Biochemist: The target is a YcaO domain-containing protein from Actinomycetes, possibly just one domain of it: MATRKHRWPKTQDGIEDAALHILEWLAEQGVNATLRVDADRLAEDRPAWTFAASGGPLPHGIRADGATPDQCLSMALAELRTAGINVPY

The starting binder is an antibody Fv: VH: QVQLQQSGPRLVRPSQTLSLTCAISGDSVSNFDDAVSWIRQSPSRGLEWLGRTYLDFPDVNDYAVSVKSRITVNPDTSRNQFTLQLNSVTPEDTALYYCARDIDYYSGQVSEYWGQGTLVTVSS VL: QSALTQPASVSGSPGQSITISCTGTSSDDINEPHFSWYQQHPDKAPKVLLYDGNKRLSGVSSRFSGSKSGNTASLTISGLQAEDQADYHCSSTEYQRRQVFGGGTKLTVL

Structure prediction before any mutation:
């Protein structure tokens, strides 16, 4: 069985440039993942970006919220690492 | 005017599972990323946060280390309800149990709306 | 694992200002602690007063103010009134969104 090679883009503004690749890589590991922006939270001056993931090798679901996609994903990667999933970014 | 109404037994025997239910009503404004926490209070331990589940991602749960091996917090979205299950209870689990609706303010969770509290006694 | 330390009791006279401290026992290398304060009258559920150290929720009197520095948060109540007599709890959000409460402080208004 051949393993799929994942190509990581160069990031200009941090981790948000790799967001779709992170989601795709997680799916390849059997992890369901969502990155979402909420207009109502933005209007209320609250963290509008949410990352959530579950399934596969994750022992439990994880969630991170941030004011920008970069903050949100950075926190999400820290949560994933604590749960034993090291995204190769 | 979010209201949280709690229900469940007030007496539980040691080694059994404590089950409490929290029903949420009147929520017309804050129905996206909000979470429900369970918090208990006793004279010896004060307020003790037990765990949290999220309305929009119910597979995500946060649990206090002290109860992590015994606790489950579950949504019942069909009934707009949340349950607490605490397994293998002892008399040390005797407390006033609250459910609360948590709102995320920037980088921290705030328990803004609280249920009325349920005093649970664990004894034979 | 962080623990929050509060004085067991404080007292003051009407019109005075009082301050209640809340100190964590360890620093979180990932994030600064995010402190909140709750007021609890007898036989009532707690009511949140402040979040993120010093931000008041809508409808909370400006007599309640907060500050933080490192692992320590302070709640100050100015112009003390009889109805301020209550228990006061600090709380912080730890790594992985875990919440902890301090032991609580009983405020007596003399």
């Amino acid at each position: 069985m051949a393993t799929r090679k994942h190509r990581w883009p160069k990031t200009q503004d941090g981790i948000e440039d790799a967001a779709l690749h992170i989601l795709e890589w997680l799916a390849e590991q059997g992890v369901n993942a969502t990155l979402r922006v909420d207009a109502d939270r933005l209007a209320e001056d609250r963290p509008a970006w949410t990352f959530a993931a579950s399934g596969g090798p994750l022992p439990h679901g994880i969630r991170a919220d941030g004011a920008t996609p970069d903050q949100c994903l950075s926190m999400a990667l820290a949560e994933l690492r604590t749960a034993g999933i090291n995204v190769p970014y | 005017q979010v209201q949280l109404q709690q229900s469940g037994p007030r007496l539980v025997r040691p080694s059994q599972t404590l089950s409490l239910t929290c029903a949420i009503s009147g929520d017309s404004v804050s129905n996206f990323d909000d979470a429900v926490s369970w918090i208990r209070q006793s004279p010896s331990r004060g307020l003790e946060w037990l765990g949290r589940t999220y309305l929009d991602f119910p597979d995500v749960n946060d649990y206090a280390v002290s109860v992590k091996s015994r606790i489950t917090v579950n949504p019942d979205t069909s009934r707009n309800q949340f349950t607490l299950q605490l397994n293998s209870v002892t008399p040390e689990d005797t407390a006033l149990y609250y459910c609360a609706r948590d709102i995320d303010y920037y980088s921290g969770q705030v328990s803004e709306y609280w249920g009325q509290g349920t005093l649970v006694t664990v004894s034979s | 694992q962080s623990a929050l330390t509060q004085p067991a009791s404080v007292s003051g006279s009407p019109g005075q200002s009082i301050t209640i401290s809340c100190t964590g026992t360890s620093s979180d290398d990932i994030n600064e602690p995010h402190f909140s304060w709750y007021q609890q009258h007898p036989d009532k559920a707690p009511k949140v007063l402040l979040y993120d150290g010093n931000k008041r929720l809508s409808g909370v009197s400006s007599r309640f103010s907060g500050s933080k520095s490192g692992n320590t948060a302070s709640l100050t109540i100015s112009g003390l009134q009889a109805e301020d007599q209550a228990d006061y709890h600090c709380s912080s959000t730890e790594y992985q969104r875990r919440q902890v409460f301090g032991g609580g402080t009983k405020l007596t208004v003399l």

Where do they meet?

Structural biologist: The heavy chain's CDR-H2 lies across target strands bearing R36 and R63, CDR-H3 meets the target loop around R46 and P47, and CDR-H1 sits near target D38 and R41. The light chain's CDR-L3 reaches target E79 on a helix. Numbering is sequential along each chain, not by an antibody scheme. All structures and binding effects here are predicted by computation rather than measured in a laboratory.

Biochemist: What happens with heavy D33E, D56E and F57W?

Structural biologist: Heavy D33 forms salt bridges with target R41 and R46, heavy D56 with target R36 and R63, and heavy F57 rests on target T34, R36, T50 and A52. The mutant ranks worse and has no reliable pose. Each replacement keeps its chemistry but grows, so crowding is plausible.

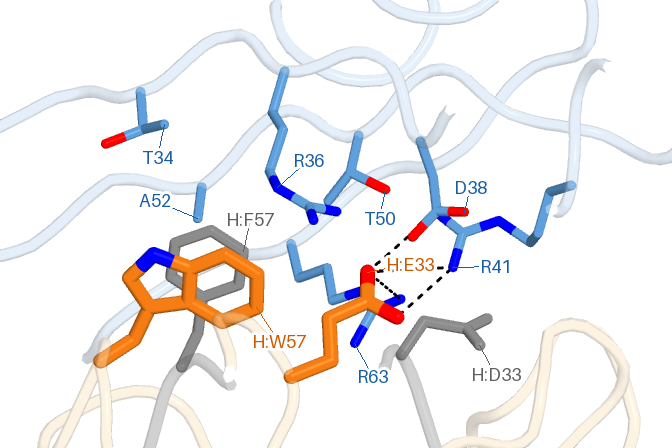
Heavy F57W and D33E near target R36, R41 and T50, with old side chains gray, new ones orange and target residues blue. The close-ups each come from a single predicted structure, whose polar contacts are dashed; only those that persist from model to model count as bonds in the text.

Biochemist: And heavy D34G with D56E?

Structural biologist: Heavy D34 has no steady contact, while heavy D56 bridges target R36 and R63. This pair ranks far worse, with no dependable placement. Glycine may loosen CDR-H1, or glutamate may overshoot the arginines.

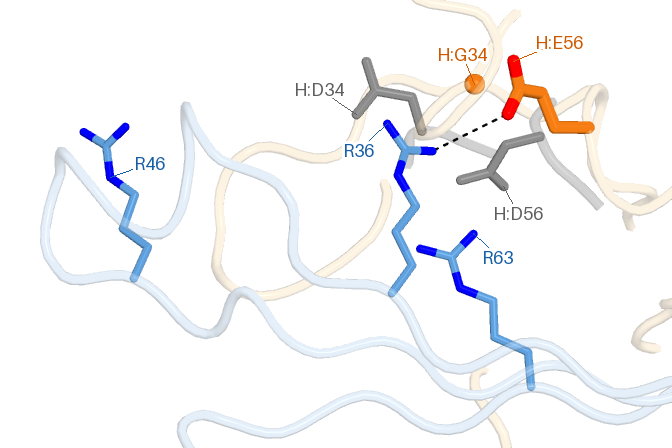
Heavy D56E and D34G with target R36, R46 and R63.

Biochemist: What about heavy D59T and I103Y?

Structural biologist: Heavy D59 touches target S54 and shares a backbone hydrogen bond with target G61; heavy I103 grazes target R46. The replacements are predicted to diminish binding greatly. The pose is uncertain, though branched threonine or bulky tyrosine might fit poorly.

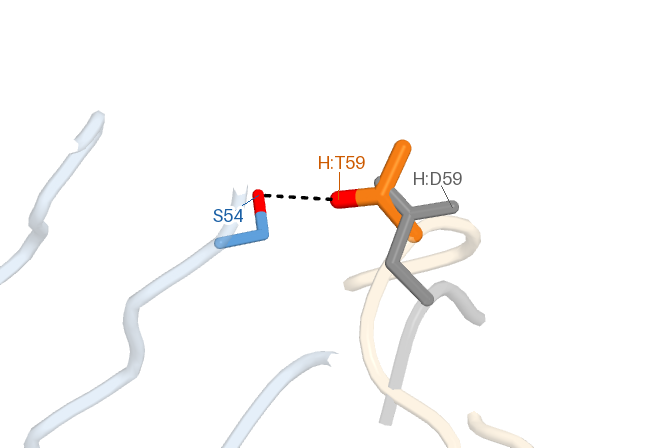
Heavy D59T beside target S54.

Biochemist: Heavy F32H with light R97L?

Structural biologist: Heavy F32 leans on target D38. Light R97 contacts target R63, hydrogen-bonds to its backbone and pairs with target E79. The combination is predicted to be very damaging. No clear pose emerges, but leucine cannot make that salt bridge, which may contribute.

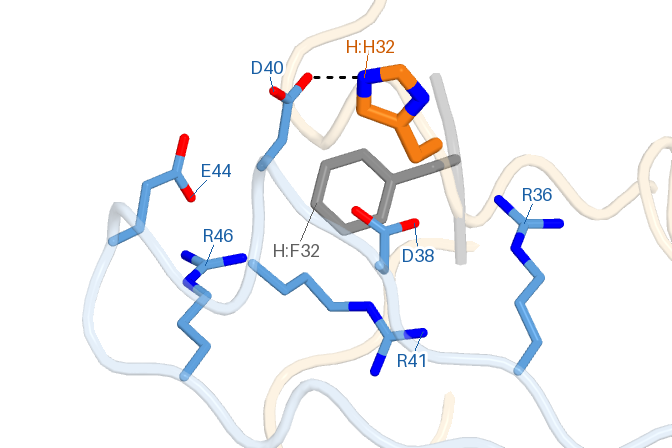
Heavy F32H near target R36, D38 and R41.

Biochemist: How do heavy D34E, Y54R and D59T fare?

Structural biologist: Heavy D34 lacks a steady partner, heavy Y54 lies against target R63, and heavy D59 meets target S54 and G61. The mutant ranks far worse and cannot be placed reliably. The new arginine might repel target R63.

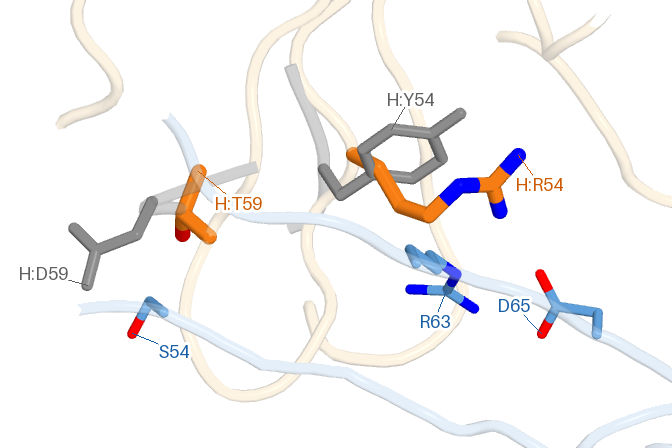
Heavy D59T and Y54R overlaid on the parent's pose, with target S54, R63 and D65.

Biochemist: And heavy F32E with light Y95F?

Structural biologist: Heavy F32 touches target D38, and light Y95 hydrogen-bonds to target T82. The pair is predicted to destabilize the complex severely. The geometry is unresolved, but an acid facing an acid and a missing hydroxyl are both plausible costs.

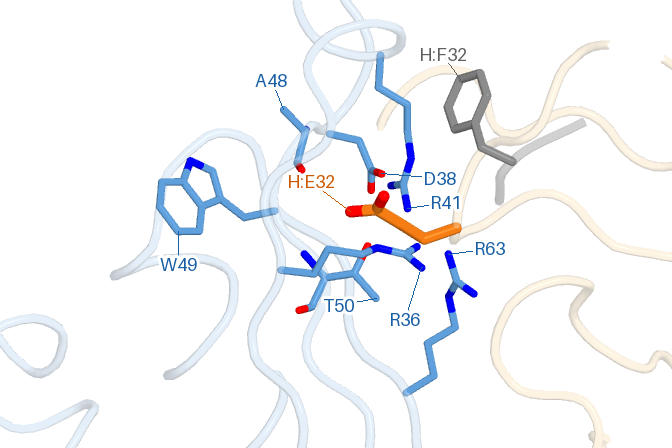
Heavy F32E overlaid on the parent's pose, near target R36, D38 and R41.

Biochemist: What about heavy D59E and D104L?

Structural biologist: Heavy D59 meets target S54 and G61. Heavy D104 makes a backbone hydrogen bond to target R46 but sits near the like-charged target D65. This mutant ranks far better and becomes the parent sequence.

Heavy L104 keeps the backbone bond and nestles against target R41, P47 and D65. Heavy E59 adds a hydrogen bond to target S54, and heavy Y106 gains one to target D45, although some packing elsewhere disappears. Trading repulsion for nonpolar contact probably helps, but neither replacement is isolated.

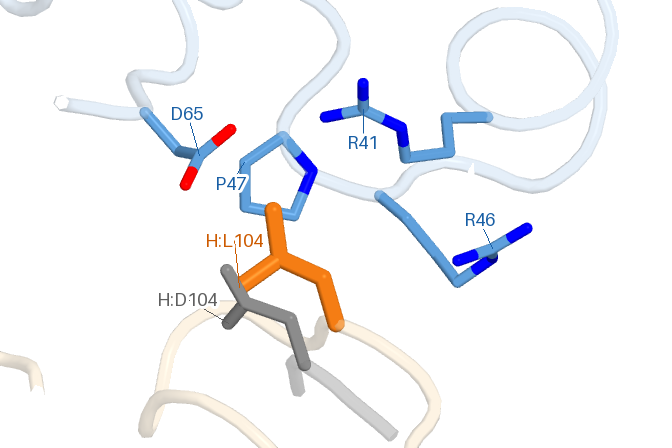
Heavy D104L among target R41, R46, P47 and D65.

Biochemist: How about heavy Y54Q, V60N and L104D?

Structural biologist: Heavy Y54 contacts target R63, heavy V60 covers target G61, I62 and R63, and heavy L104 has the packing just described. These are predicted to be very harmful together, leaving no trustworthy pose. Polar side chains probably sacrifice packing, and aspartate may restore the repulsion.

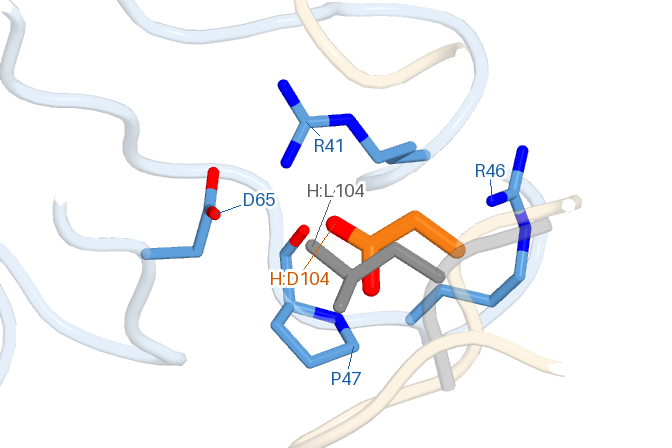
Heavy L104D overlaid on the parent's pose, with target R41, P47 and D65.

Biochemist: Heavy E59G, I103V and Y106Q?

Structural biologist: Heavy E59 bonds to target S54 and G61, and heavy I103 now rests on target R46. Heavy Y106 bonds to target D45 and covers target R46, P47 and A67. The mutant ranks worse. All three smaller residues merely brush the target, and new contacts with target H60 apparently fail to compensate.

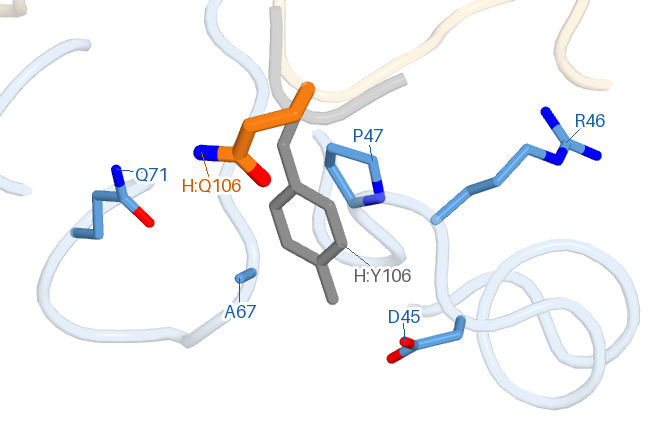
Heavy Y106Q near target D45, P47 and A67.

Biochemist: What do heavy D33R and V60Y do?

Structural biologist: In this parent, heavy D33 sits near the like-charged target D38, while heavy V60 spans target G61 to R63. The pair is predicted to diminish binding sharply. The arginine only skims target D40, the tyrosine keeps just target G61, and heavy E59 loses its hydrogen bonds. The large ring may displace this part of CDR-H2.

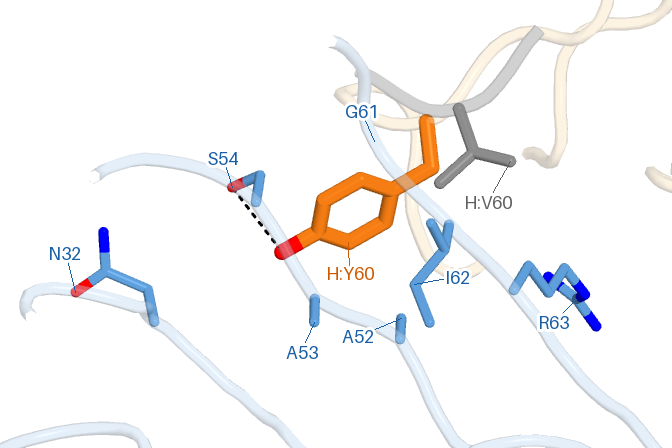
Heavy V60Y with target S54, G61, I62 and R63.

Biochemist: And heavy D56F, V60G and I103L?

Structural biologist: Heavy D56 bridges target R36 and R63, heavy V60 covers target G61 to R63, and heavy I103 touches target R46. The result ranks far worse, without a credible pose. Removing both charge pairing and valine packing likely undermines CDR-H2.

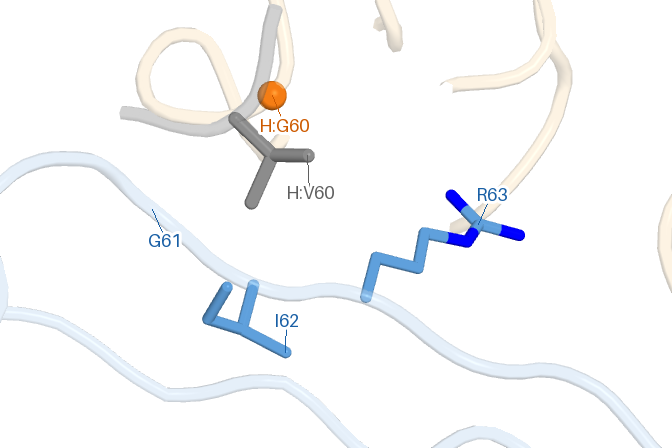
Heavy V60G beside target G61, I62 and R63.

Biochemist: Heavy D56W and F57E, with light R97K?

Structural biologist: Heavy D56 holds those two arginines, heavy F57 covers target T34, T50 and A52, and light R97 pairs with target E79. The set is predicted to be harmful. Heavy E57 takes over both salt bridges and heavy W56 lies on target R36, while light K97 bonds to target R63's backbone and touches target E79 without a salt bridge. Relocating the acid may not repay the lost phenylalanine packing and light-chain pairing.

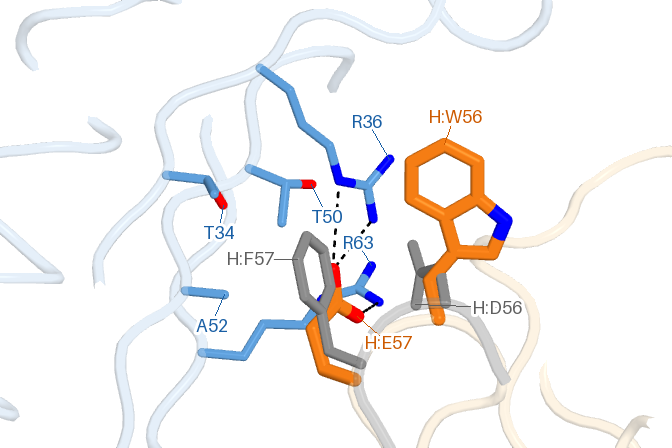
Heavy F57E and D56W with target R36, A52 and R63.

Biochemist: What about heavy D56Q, V60D and Y106H?

Structural biologist: Heavy D56 and V60 both engage target R63 and its surroundings, and heavy Y106 covers target D45 to P47. This mutant ranks far worse. Its placement is unclear, but lost charge pairing and reduced nonpolar surface are likely costs.

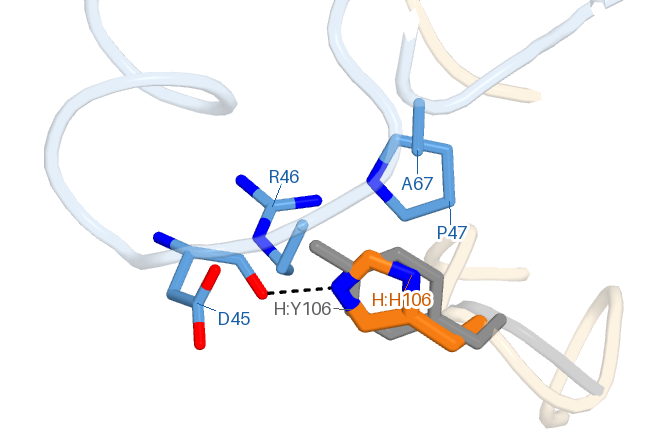
Heavy Y106H near target D45, R46, P47 and A67.

Biochemist: And heavy D33Y, D56N and L104V?

Structural biologist: Heavy D33 neighbors target D38, heavy D56 pairs with target R36 and R63, and heavy L104 contacts target R41, P47 and D65. The trio is predicted to destabilize the complex greatly, and no pose is convincing. Asparagine lacks the charge, and valine may lack leucine's reach.

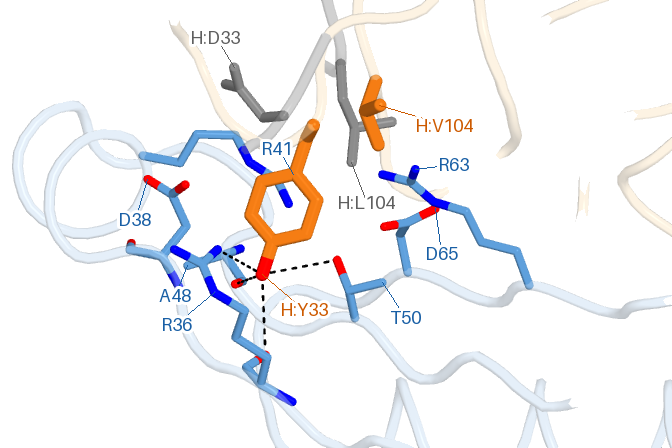
Heavy D33Y and L104V with target D38, R41 and D65.

Biochemist: Heavy D33T and Y54A, plus light R97Y?

Structural biologist: The old residues sit by target D38, R63 and E79, respectively. The mutant is predicted to be highly damaging. The pose shifts: heavy A54 has no steady contact, light Y97 meets target R63 and D65, and heavy D56 loses its bridge to target R63. That arginine now lies near heavy R52, suggesting added repulsion.

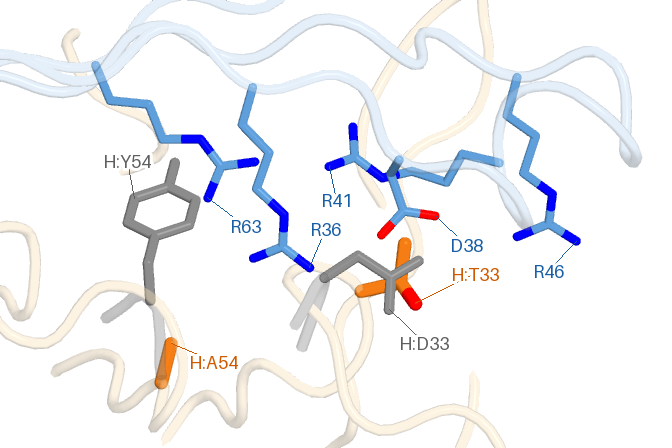
Heavy D33T and Y54A with target D38, R41 and R63.

Biochemist: How do heavy N31R, F32G and Q109W fare?

Structural biologist: Heavy N31 and Q109 have no steady contacts, and heavy F32 now only brushes target R36 and D38. The replacements are predicted to boost binding, and this becomes the parent sequence.

Heavy R31 forms a salt bridge with target E44, despite nearby target R46, and heavy W109 lies against target R63. Heavy G32 has no steady contact, and heavy E59 loses its hydrogen bonds. The new charge pair and an aromatic face suited to arginine may outweigh those losses, though their shares are unknown.

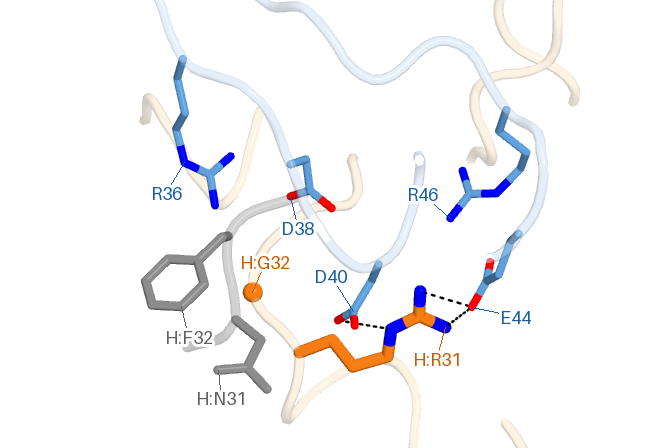
Heavy N31R and F32G near target D38, E44 and R46.

Biochemist: And heavy D56W and Y106W, with light Q96H?

Structural biologist: Heavy D56 bridges target R36 and R63, heavy Y106 bonds to target D45's side chain and backbone, and light Q96 grazes target D65. This mutant ranks far worse. Heavy W56 merely rests on target R36, heavy W106 loses the side-chain bond, and heavy R31 parts from target E44. Light H96 reaches target M75, probably too little to replace those polar contacts.

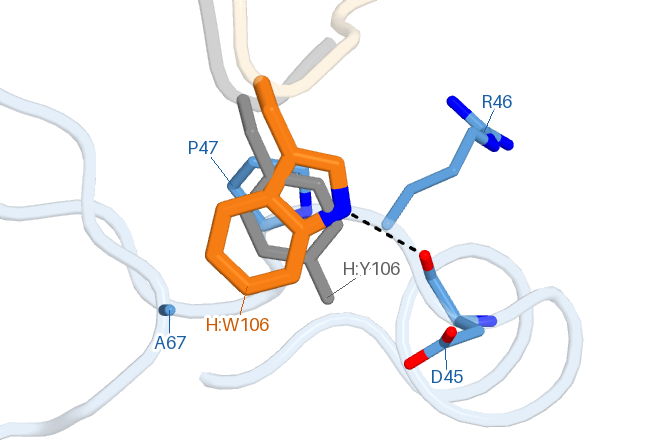
Heavy Y106W with target D45, R46, P47 and A67.

Biochemist: Which design ranks best overall?

Structural biologist: The one carrying heavy N31R, F32G, D59E, D104L and Q109W. It ranks far better than the start, with a moderately confident predicted interface: VH: QVQLQQSGPRLVRPSQTLSLTCAISGDSVSRGDDAVSWIRQSPSRGLEWLGRTYLDFPEVNDYAVSVKSRITVNPDTSRNQFTLQLNSVTPEDTALYYCARDILYYSGWVSEYWGQGTLVTVSS VL: QSALTQPASVSGSPGQSITISCTGTSSDDINEPHFSWYQQHPDKAPKVLLYDGNKRLSGVSSRFSGSKSGNTASLTISGLQAEDQADYHCSSTEYQRRQVFGGGTKLTVL

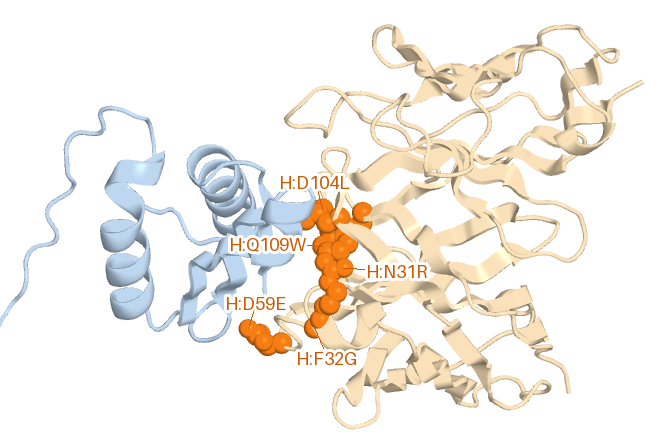
The final complex, with the target pale blue, the binder pale orange and side chains that differ from the start as orange spheres.

Biochemist: So what does this target want from a binder?

Structural biologist: The predictions favor a short acid at heavy 56 between target R36 and R63, aromatics at heavy 54 and 109 against target R63, and phenylalanine at heavy 57 and compact valine at heavy 60 on the strands. Around target P47, they favor leucine at heavy 104 and tyrosine at heavy 106, which both packs and hydrogen-bonds. Arginines at heavy 31 and light 97 pair with target E44 and E79.

Because replacements always come in groups, these preferences are inferences. They argue against an acid beside target D65, a positive charge beside target R63, disturbing heavy D56, or making heavy V60 bulky, tiny or polar.